# Side-chain chemistry at a nanobody interface with a pearl oyster Kunitz protein

A surface that mixes exposed aromatic rings with carboxylates poses a chemical problem: a binder gains by covering the rings, but pays for any polar group it takes from water and leaves unpaired. BPTI/Kunitz domain-containing protein 3 from Pinctada maxima presents such a surface along its last helix and the loop that follows. The structures and binding outcomes described here are computational estimates, and none has been measured.

Target sequence: QFDPSKWFMGSNLGGLQGFGVLPARCLNYLEAGYSRGNRLPSHRFFFNSTSGNCEQFVYYGRGGNRNNFRDVFKCMKSCGCKQQRNGGVPCNPPSQPVVRYYYDTFTKLCNTFQHTGCGGNSNHFKDWNDCFFTCGNGFET

Starting nanobody: QLQLVESGGGLVQAGGSMRLSCAASRNIGNFLLGWHRQAPGKQRELVAKILSGRTRYADSVKGRFTISRDNTKNTVYLQMNSLKVEDTAVYYCAARRVRSPKKYWGQGTQVTVSS

Here is the predicted structure of the unmutated complex.
């Protein structure tokens, strides 16, 4: 059974507490950049290593870092899908675990795991097709 | 065995529209479906994909192209609007069962956008 106490929230080591290492771009802090000239602000996504989620932010058009994606699927493919599965934390009040899906970077397939229903990270899907469409290698070799 | 046959390509003026069709030889309901294109001297690239109502597009075609499908006709479509010369390519229909690595490709249809 997954032991959520082994998850190191907020670590800059990118999930080294288990298998798999997140790409360096995923570990950069949020940098919203700055406004200059004719560059306009836009909505972007970054991977928040504390929450384990791809989150929206306003990017001001210049500067920043590579933890900056034009859409959530690029953020998930680059970062979110590469997280080790996380079964969540004990709920309060306690509840029955549910079966969910995660993307396994080793097998390159979506598999089931038990989830508490509380906590966890974004490598977590309610059905296999959502997992595969988001994380899978589709038409790639 | 799954066979895919593209149609609807041809010559079109920039700014125009065109719809490509891809007929499948059997039911496609359990497949990831997509359109790819290959311009001369370039690698084949994904244009759009669809699975169970979920769609995703290449950045270069977002807002201009729409993928859709008709399961009763075993056909997938690519509606291409506001065409640009850069869209000139051979367009290929592709399919894959989601739990299998086997990929099926059509023969392609030429789209030429003139200025």
């Amino acid at each position: 059974q997954f032991d959520p106490s082994k998850w190191f929230m907020g670590s800059n080591l990118g999930g080294l507490q288990g298998f798999g290492v997140l790409p360096a771009r995923c570990l950069n802090y949020l940098e919203a950049g700055y406004s200059r000239g004719n560059r306009l602000p836009s909505h972007r996504f970054f991977f928040n290593s504390t929450s384990g989620n791809c989150e929206q932010f306003v990017y001001y058009g210049r500067g920043g870092n590579r933890n900056n994606f034009r859409d959530v699927f690029k953020c998930m493919k680059s970062c979110g899908c590469k997280q080790q599965r996380n079964g969540g934390v004990p709920c309060n009040p306690p509840s029955q675990p549910v079966v969910r899906y995660y993307y396994d970077t080793f097998t390159k397939l979506c598999n089931t795991f038990q989830h508490t229903g509380c906590g966890g990270n974004s490598n977590h899907f309610k059905d296999w097709n959502d997992c595969f469409f988001t994380c899978g290698n589709g038409f790639e070799t | 065995q799954l066979q895919l046959v593209e149609s609807g390509g041809g010559l079109v003026q920039a700014g125009g529209s065109m719809r490509l069709s891809c007929a499948a030889s059997r039911n496609i309901g359990n497949f990831l479906l997509g359109w790819h294109r290959q311009a001369p001297g370039k690698q084949r690239e994904l244009v759009a994909k669809i699975l169970s109502g979920r769609t995703r597009y290449a950045d270069s075609v977002k807002g201009r192209f729409t993928i859709s499908r008709d399961n009763t006709k075993n056909t997938v479509y690519l509606q291409m609007n506001s065409l640009k010369v850069e869209d000139t390519a051979v367009y290929y229909c592709a399919a894959r069962r989601v739990r299998s690595p086997k990929k099926y490709w059509g023969q392609g249809t030429q789209v030429t956008v003139s200025s």

Numbering runs sequentially along each chain and follows no antibody convention. The target helix carries Trp128, Asn129, Asp130, Phe132 and Phe133, and the loop includes Asn137 to Thr141. Each mutant is built from, and compared with, the best design so far, called the incumbent.

## CDR2 and CDR3 against the helix

Predicted affinity after R54F in CDR2 and V98L in CDR3 stands far below that of the starting design. In that design, binder Arg54 forms salt bridges with target Asp127 and Asp130, while binder Val98 rests against target Trp128 and Phe132. The mutant has no reliably modelled binding mode. A phenyl ring may be a poor neighbour for the carboxylates, but the two substitutions are not separated here, and both are discarded.

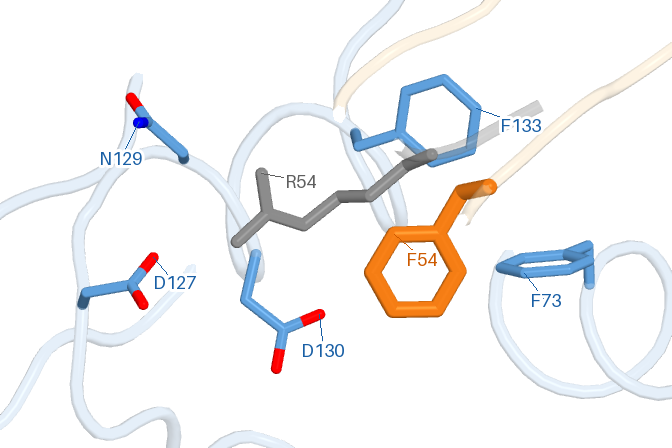
R54F is shown with the old side chain in gray, the new one in orange and target residues, including Asp127, Asp130 and Phe133, in blue. Only one of the repeated predictions is pictured each time, with dashes for its possible hydrogen bonds; the discussion ignores those that don't recur across predictions.

If we introduce R54L, R56Y and V98L, the prediction is tighter binding, and this mutant becomes the incumbent. Binder Leu54 gives up the salt bridges and lies against target Lys6, Asp130 and Phe133. Binder Tyr56 meets target Phe73 and Phe133, as the arginine did, and binder Leu98 keeps the valine's aromatic partners. Neutral side chains plausibly cover these rings at a lower desolvation cost than arginines, although no single substitution can take the credit.

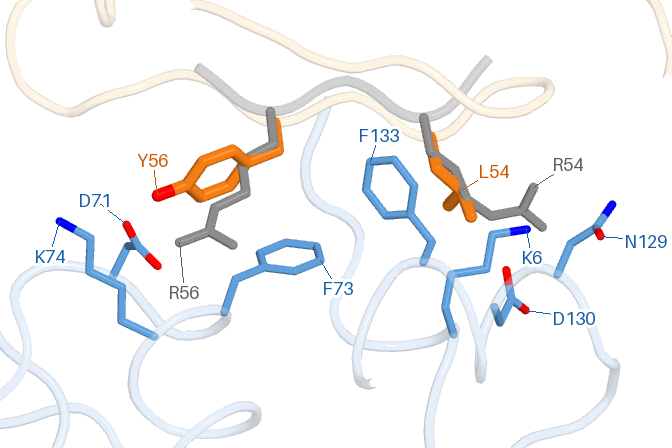
R54L and R56Y are shown with target residues including Phe73, Asp130 and Phe133.

## The terminal loop and the helix beside it

The computed effect of L32M in CDR1 and K103L in CDR3 on binding is an improvement, and both are carried forward. Binder Met32 keeps the leucine's contacts with target Phe133, Gly138 and Phe139 and also reaches Phe132. Binder Leu103 stays on target Phe139 but loses the lysine's hydrogen bond to the backbone of target Glu140, which now bonds to binder Arg96. Binder Leu46 and Lys49 also close in on Phe139, so fuller enclosure of that ring may explain the gain.

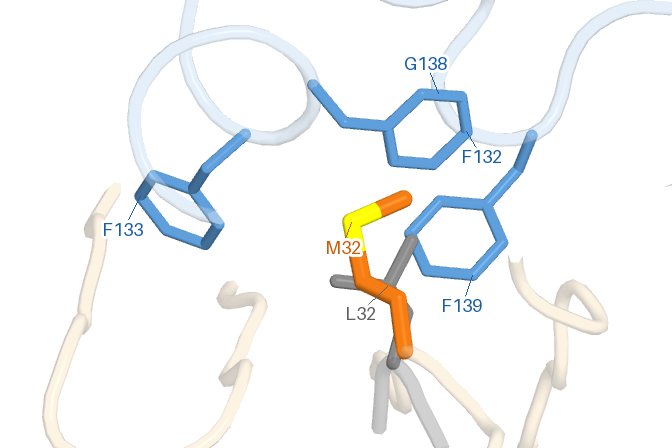
L32M is shown with target Phe132, Phe133, Gly138 and Phe139.

Modelled affinity after R96I, R97H and P101Q, all in CDR3, stands below that of the incumbent, which is retained. Binder Ile96 still touches target Phe132 and Phe139, but it cannot make the arginine's hydrogen bonds to the backbone of target Gly138 and Glu140. Binder position 97 has no persistent partner before or after. Unlike the proline, binder Gln101 engages the target, at Phe132 and the Lys108 backbone, while binder Leu103 loses Phe139. The losses along the loop seem to outweigh the new contacts.

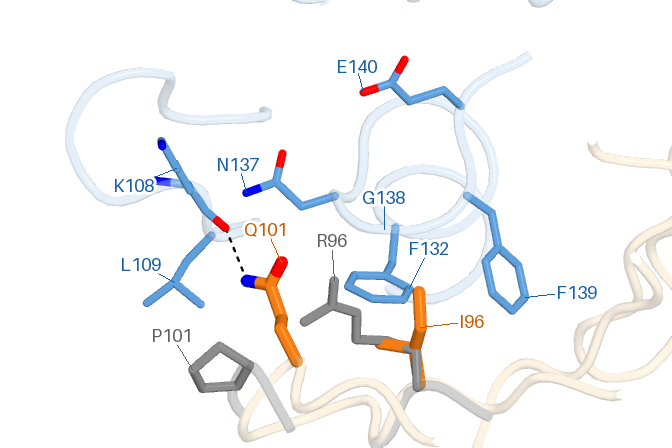
R96I and P101Q are shown with target residues including Lys108, Phe132, Gly138 and Glu140.

If we combine T55I, R96I and P101Q, we should expect far looser binding, and the incumbent stays. Binder Thr55 only grazes target Phe133, and binder Pro101 has no lasting contact, so Arg96 has the most to lose. Its hydrogen bonds are the likeliest explanation, but the modelled complex is too uncertain to assign contacts to the new side chains.

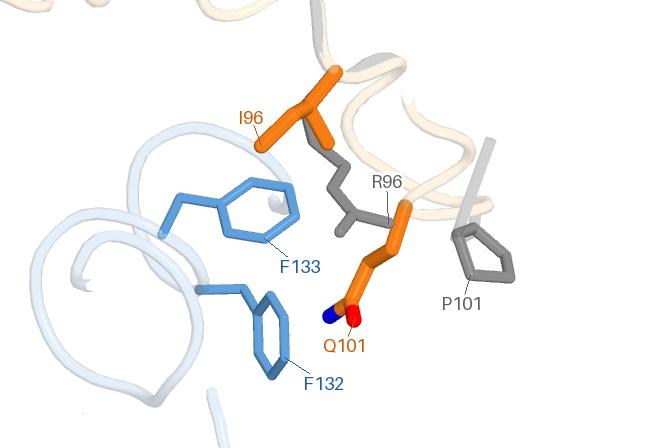
R96I and P101Q are shown with target Phe132 and Phe133, the old binder being superimposed on the new pose.

The predicted effect of R96I alone is a large reduction in binding, and the substitution is rejected. The mutant cannot be placed on the target with confidence, and here the loss belongs to one position. A guanidinium group on a long side chain can donate hydrogen bonds to several backbone carbonyls, and in the incumbent it probably holds the target loop on both sides of Phe139. Isoleucine offers only hydrocarbon.

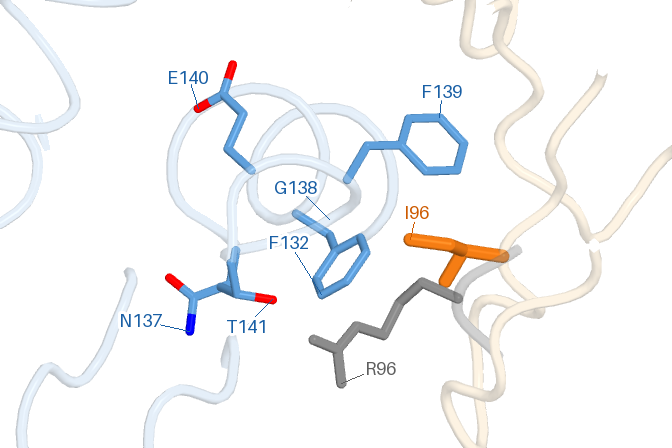
R96I is shown with target Phe132 and the loop from Asn137 to Thr141.

## CDR2 and the surroundings of target Phe133

Computed affinity after T55I alone stands below that of the incumbent, so threonine stays. Either side chain merely brushes target Phe133, and the local contacts do not explain the result. Farther away, binder Arg96 shifts a hydrogen bond from the backbone of target Gly138 to that of Asn137 and leaves Phe139, which suggests an indirect effect.

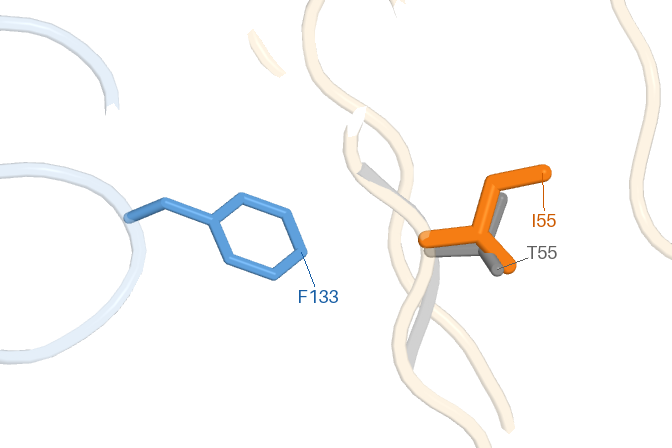
T55I is shown with target Phe133.

If we restore three starting residues through L54R, Y56R and L103K, modelled binding becomes much looser, and none is kept. In the incumbent, binder Leu54 covers target Asp130 and Phe133, and binder Leu103 touches target Phe139. Binder Tyr56 by now adds a hydrogen bond with target Asp71 to its aromatic contacts. The mutant has no dependable pose, perhaps because these charged side chains are costly to bury against the rings, though their individual shares are unknown.

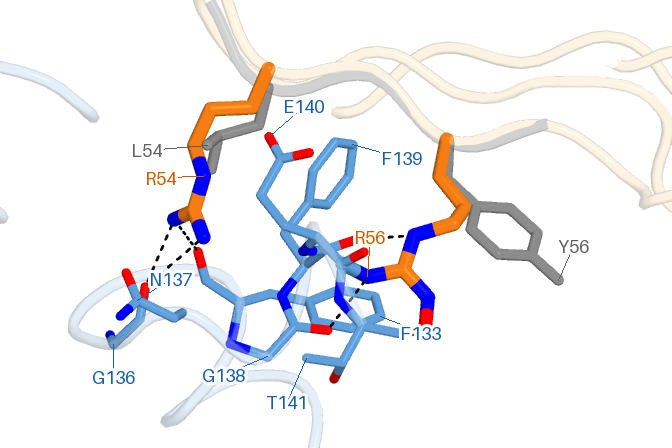
L54R and Y56R are shown with target Phe133 and Gly136 to Thr141, the old binder being overlaid on the new pose.

The expected effect of L54S, T55I and R96L on binding, judged against the incumbent, is a large reduction, and the set is dropped. No trustworthy complex emerges. Serine offers less surface than binder Leu54 for covering target Phe133, and binder position 55 was marginal to begin with. Leucine, like isoleucine, cannot reproduce the hydrogen bonds of binder Arg96, which may be enough to account for the loss.

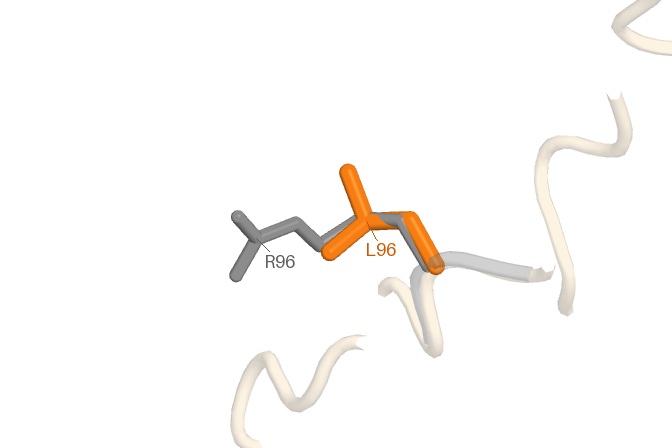
R96L is shown with the old binder superimposed on the new pose and no target residue near enough to draw.

Predicted affinity after L54N stands slightly above that of the incumbent, and the mutant takes its place. Binder Asn54 remains against target Phe133, touches Lys6, and forms a hydrogen bond with Asp130 where leucine only packed. An amide of about the same size appears to suit this boundary between a ring and a carboxylate.

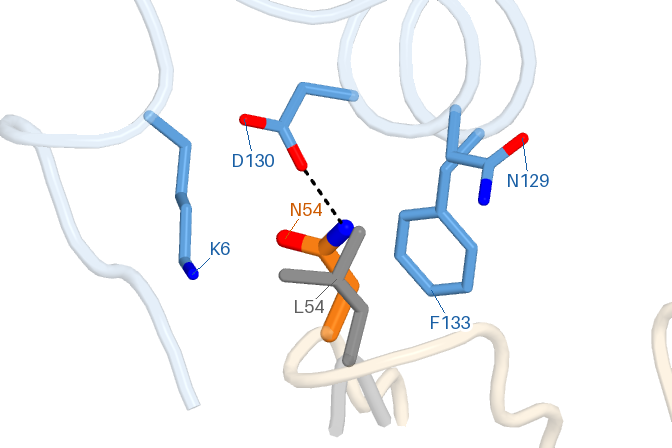
L54N is shown with target Lys6, Asn129, Asp130 and Phe133.

## CDR3 around target Phe132 and Phe139

If we introduce T55I with P101Q, the prediction is slightly tighter binding, and both enter the incumbent. Binder Ile55 again only skims target Phe133, whereas binder Gln101 settles against target Leu109 and Phe132, where proline had no steady partner. Binder Met32 and Trp105 gain contacts with target Phe132 and Phe139 respectively, while binder Arg99 leaves target Trp128 and binder Arg96 loses a hydrogen bond to target Asn137. Since T55I alone was unfavorable, glutamine is the likelier contributor, but the background has changed and P101Q is not tested alone.

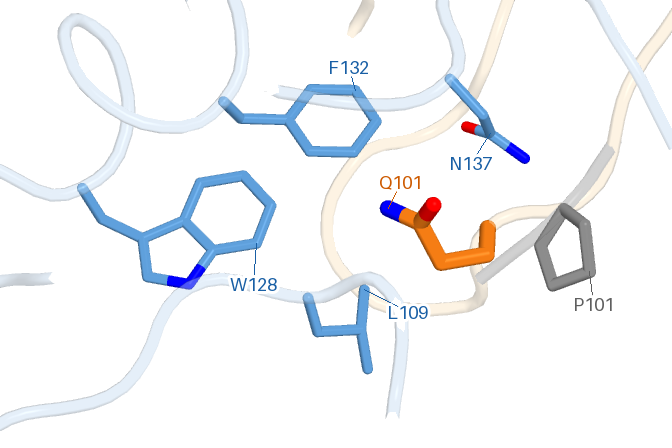
P101Q is shown with target Leu109, Trp128, Phe132 and Asn137.

The modelled effect of A94N and L103F is a large reduction in binding, so the incumbent stands. Binder Ala94 and Leu103 both adjoin target Phe139, and the mutant yields no credible pose. Both replacements are larger and one is polar, so crowding or an unpaired amide beside the ring could be responsible.

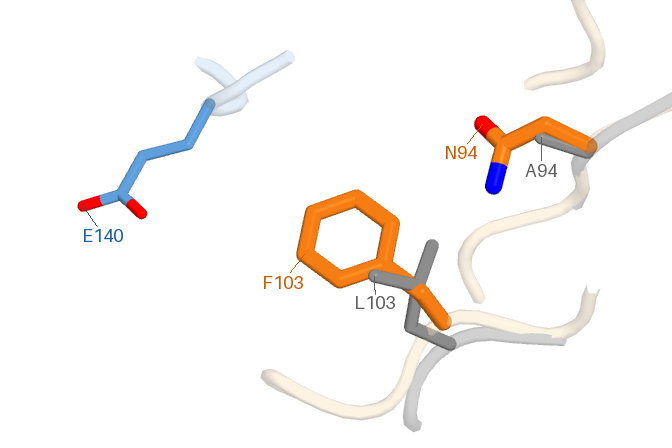
A94N and L103F are shown with target Glu140, the old binder being overlaid on the new pose.

Computed affinity after Q101F stands below that of the incumbent, and glutamine is retained. Binder Phe101 loses the contacts with target Leu109 and Phe132 and only just reaches Thr107 and Asn137. Binder Tyr56 also loses its hydrogen bond to target Asp71, and new framework salt bridges to target Arg70 and Asp71 do not compensate. The rigid ring apparently cannot lie where the flexible glutamine does.

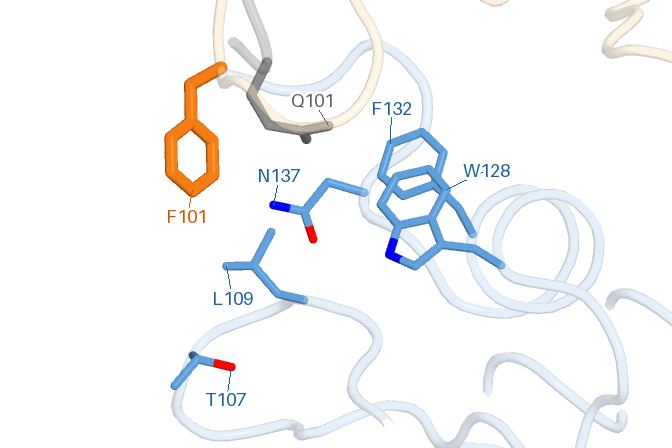
Q101F is shown with target residues including Thr107, Leu109, Phe132 and Asn137.

If we introduce R96I into this incumbent, we should expect far looser binding, and arginine stays. Binder Arg96 lies on target Phe132 and bonds to the backbone of Gly138 and Glu140, and without it no reliable complex is modelled. The intervening substitutions do not appear to have made those bonds dispensable.

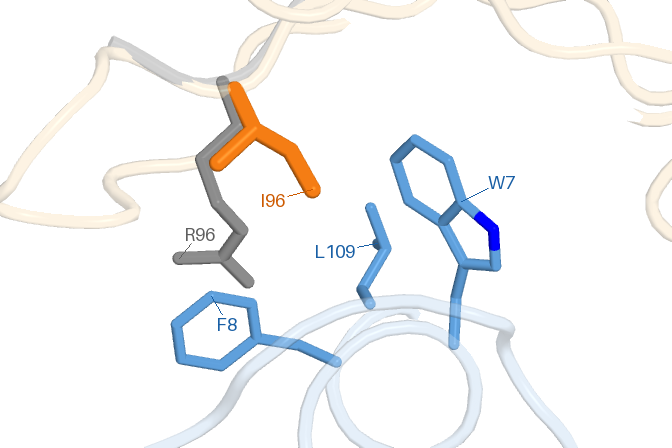
R96I is shown with target Trp7, Phe8 and Leu109, the old binder being superimposed on the new pose.

## The interface as a whole

The best design carries L32M, R54N, T55I, R56Y, V98L, P101Q and K103L. Its interface is confidently modelled, and its predicted binding is far better than that of the starting nanobody.

Final sequence: QLQLVESGGGLVQAGGSMRLSCAASRNIGNFMLGWHRQAPGKQRELVAKILSGNIYYADSVKGRFTISRDNTKNTVYLQMNSLKVEDTAVYYCAARRLRSQKLYWGQGTQVTVSS

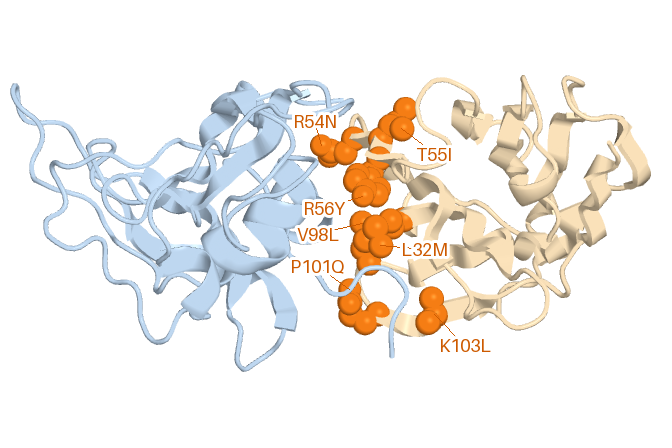
The final complex is shown with the target in pale blue, the binder in pale orange and the side chains that differ from the start as orange spheres.

The predictions favor a binder that covers the target's aromatic rings with mostly neutral side chains and hydrogen-bonds to the backbone of its terminal loop. The clearest requirement is binder Arg96, since every mutant with an aliphatic replacement fares worse. Around target Phe139, the favored binder residues are a small Ala94 and the nonpolar Met32 and Leu103, supported by the framework. Along the helix, binder Leu98 covers target Trp128 and Phe132, and a flexible binder Gln101 spans target Leu109 and Phe132. Where target Phe133 borders acidic residues, binder Asn54 and Tyr56 combine packing with hydrogen bonding.

The predictions disfavor restoring positive charge together at binder positions 54, 56 and 103, and enlarging positions 94 and 103 together. They also caution against simply matching rings with rings: each mutant placing phenylalanine at binder position 54, 101 or 103 is predicted to bind more weakly, although only at position 101 is that effect isolated.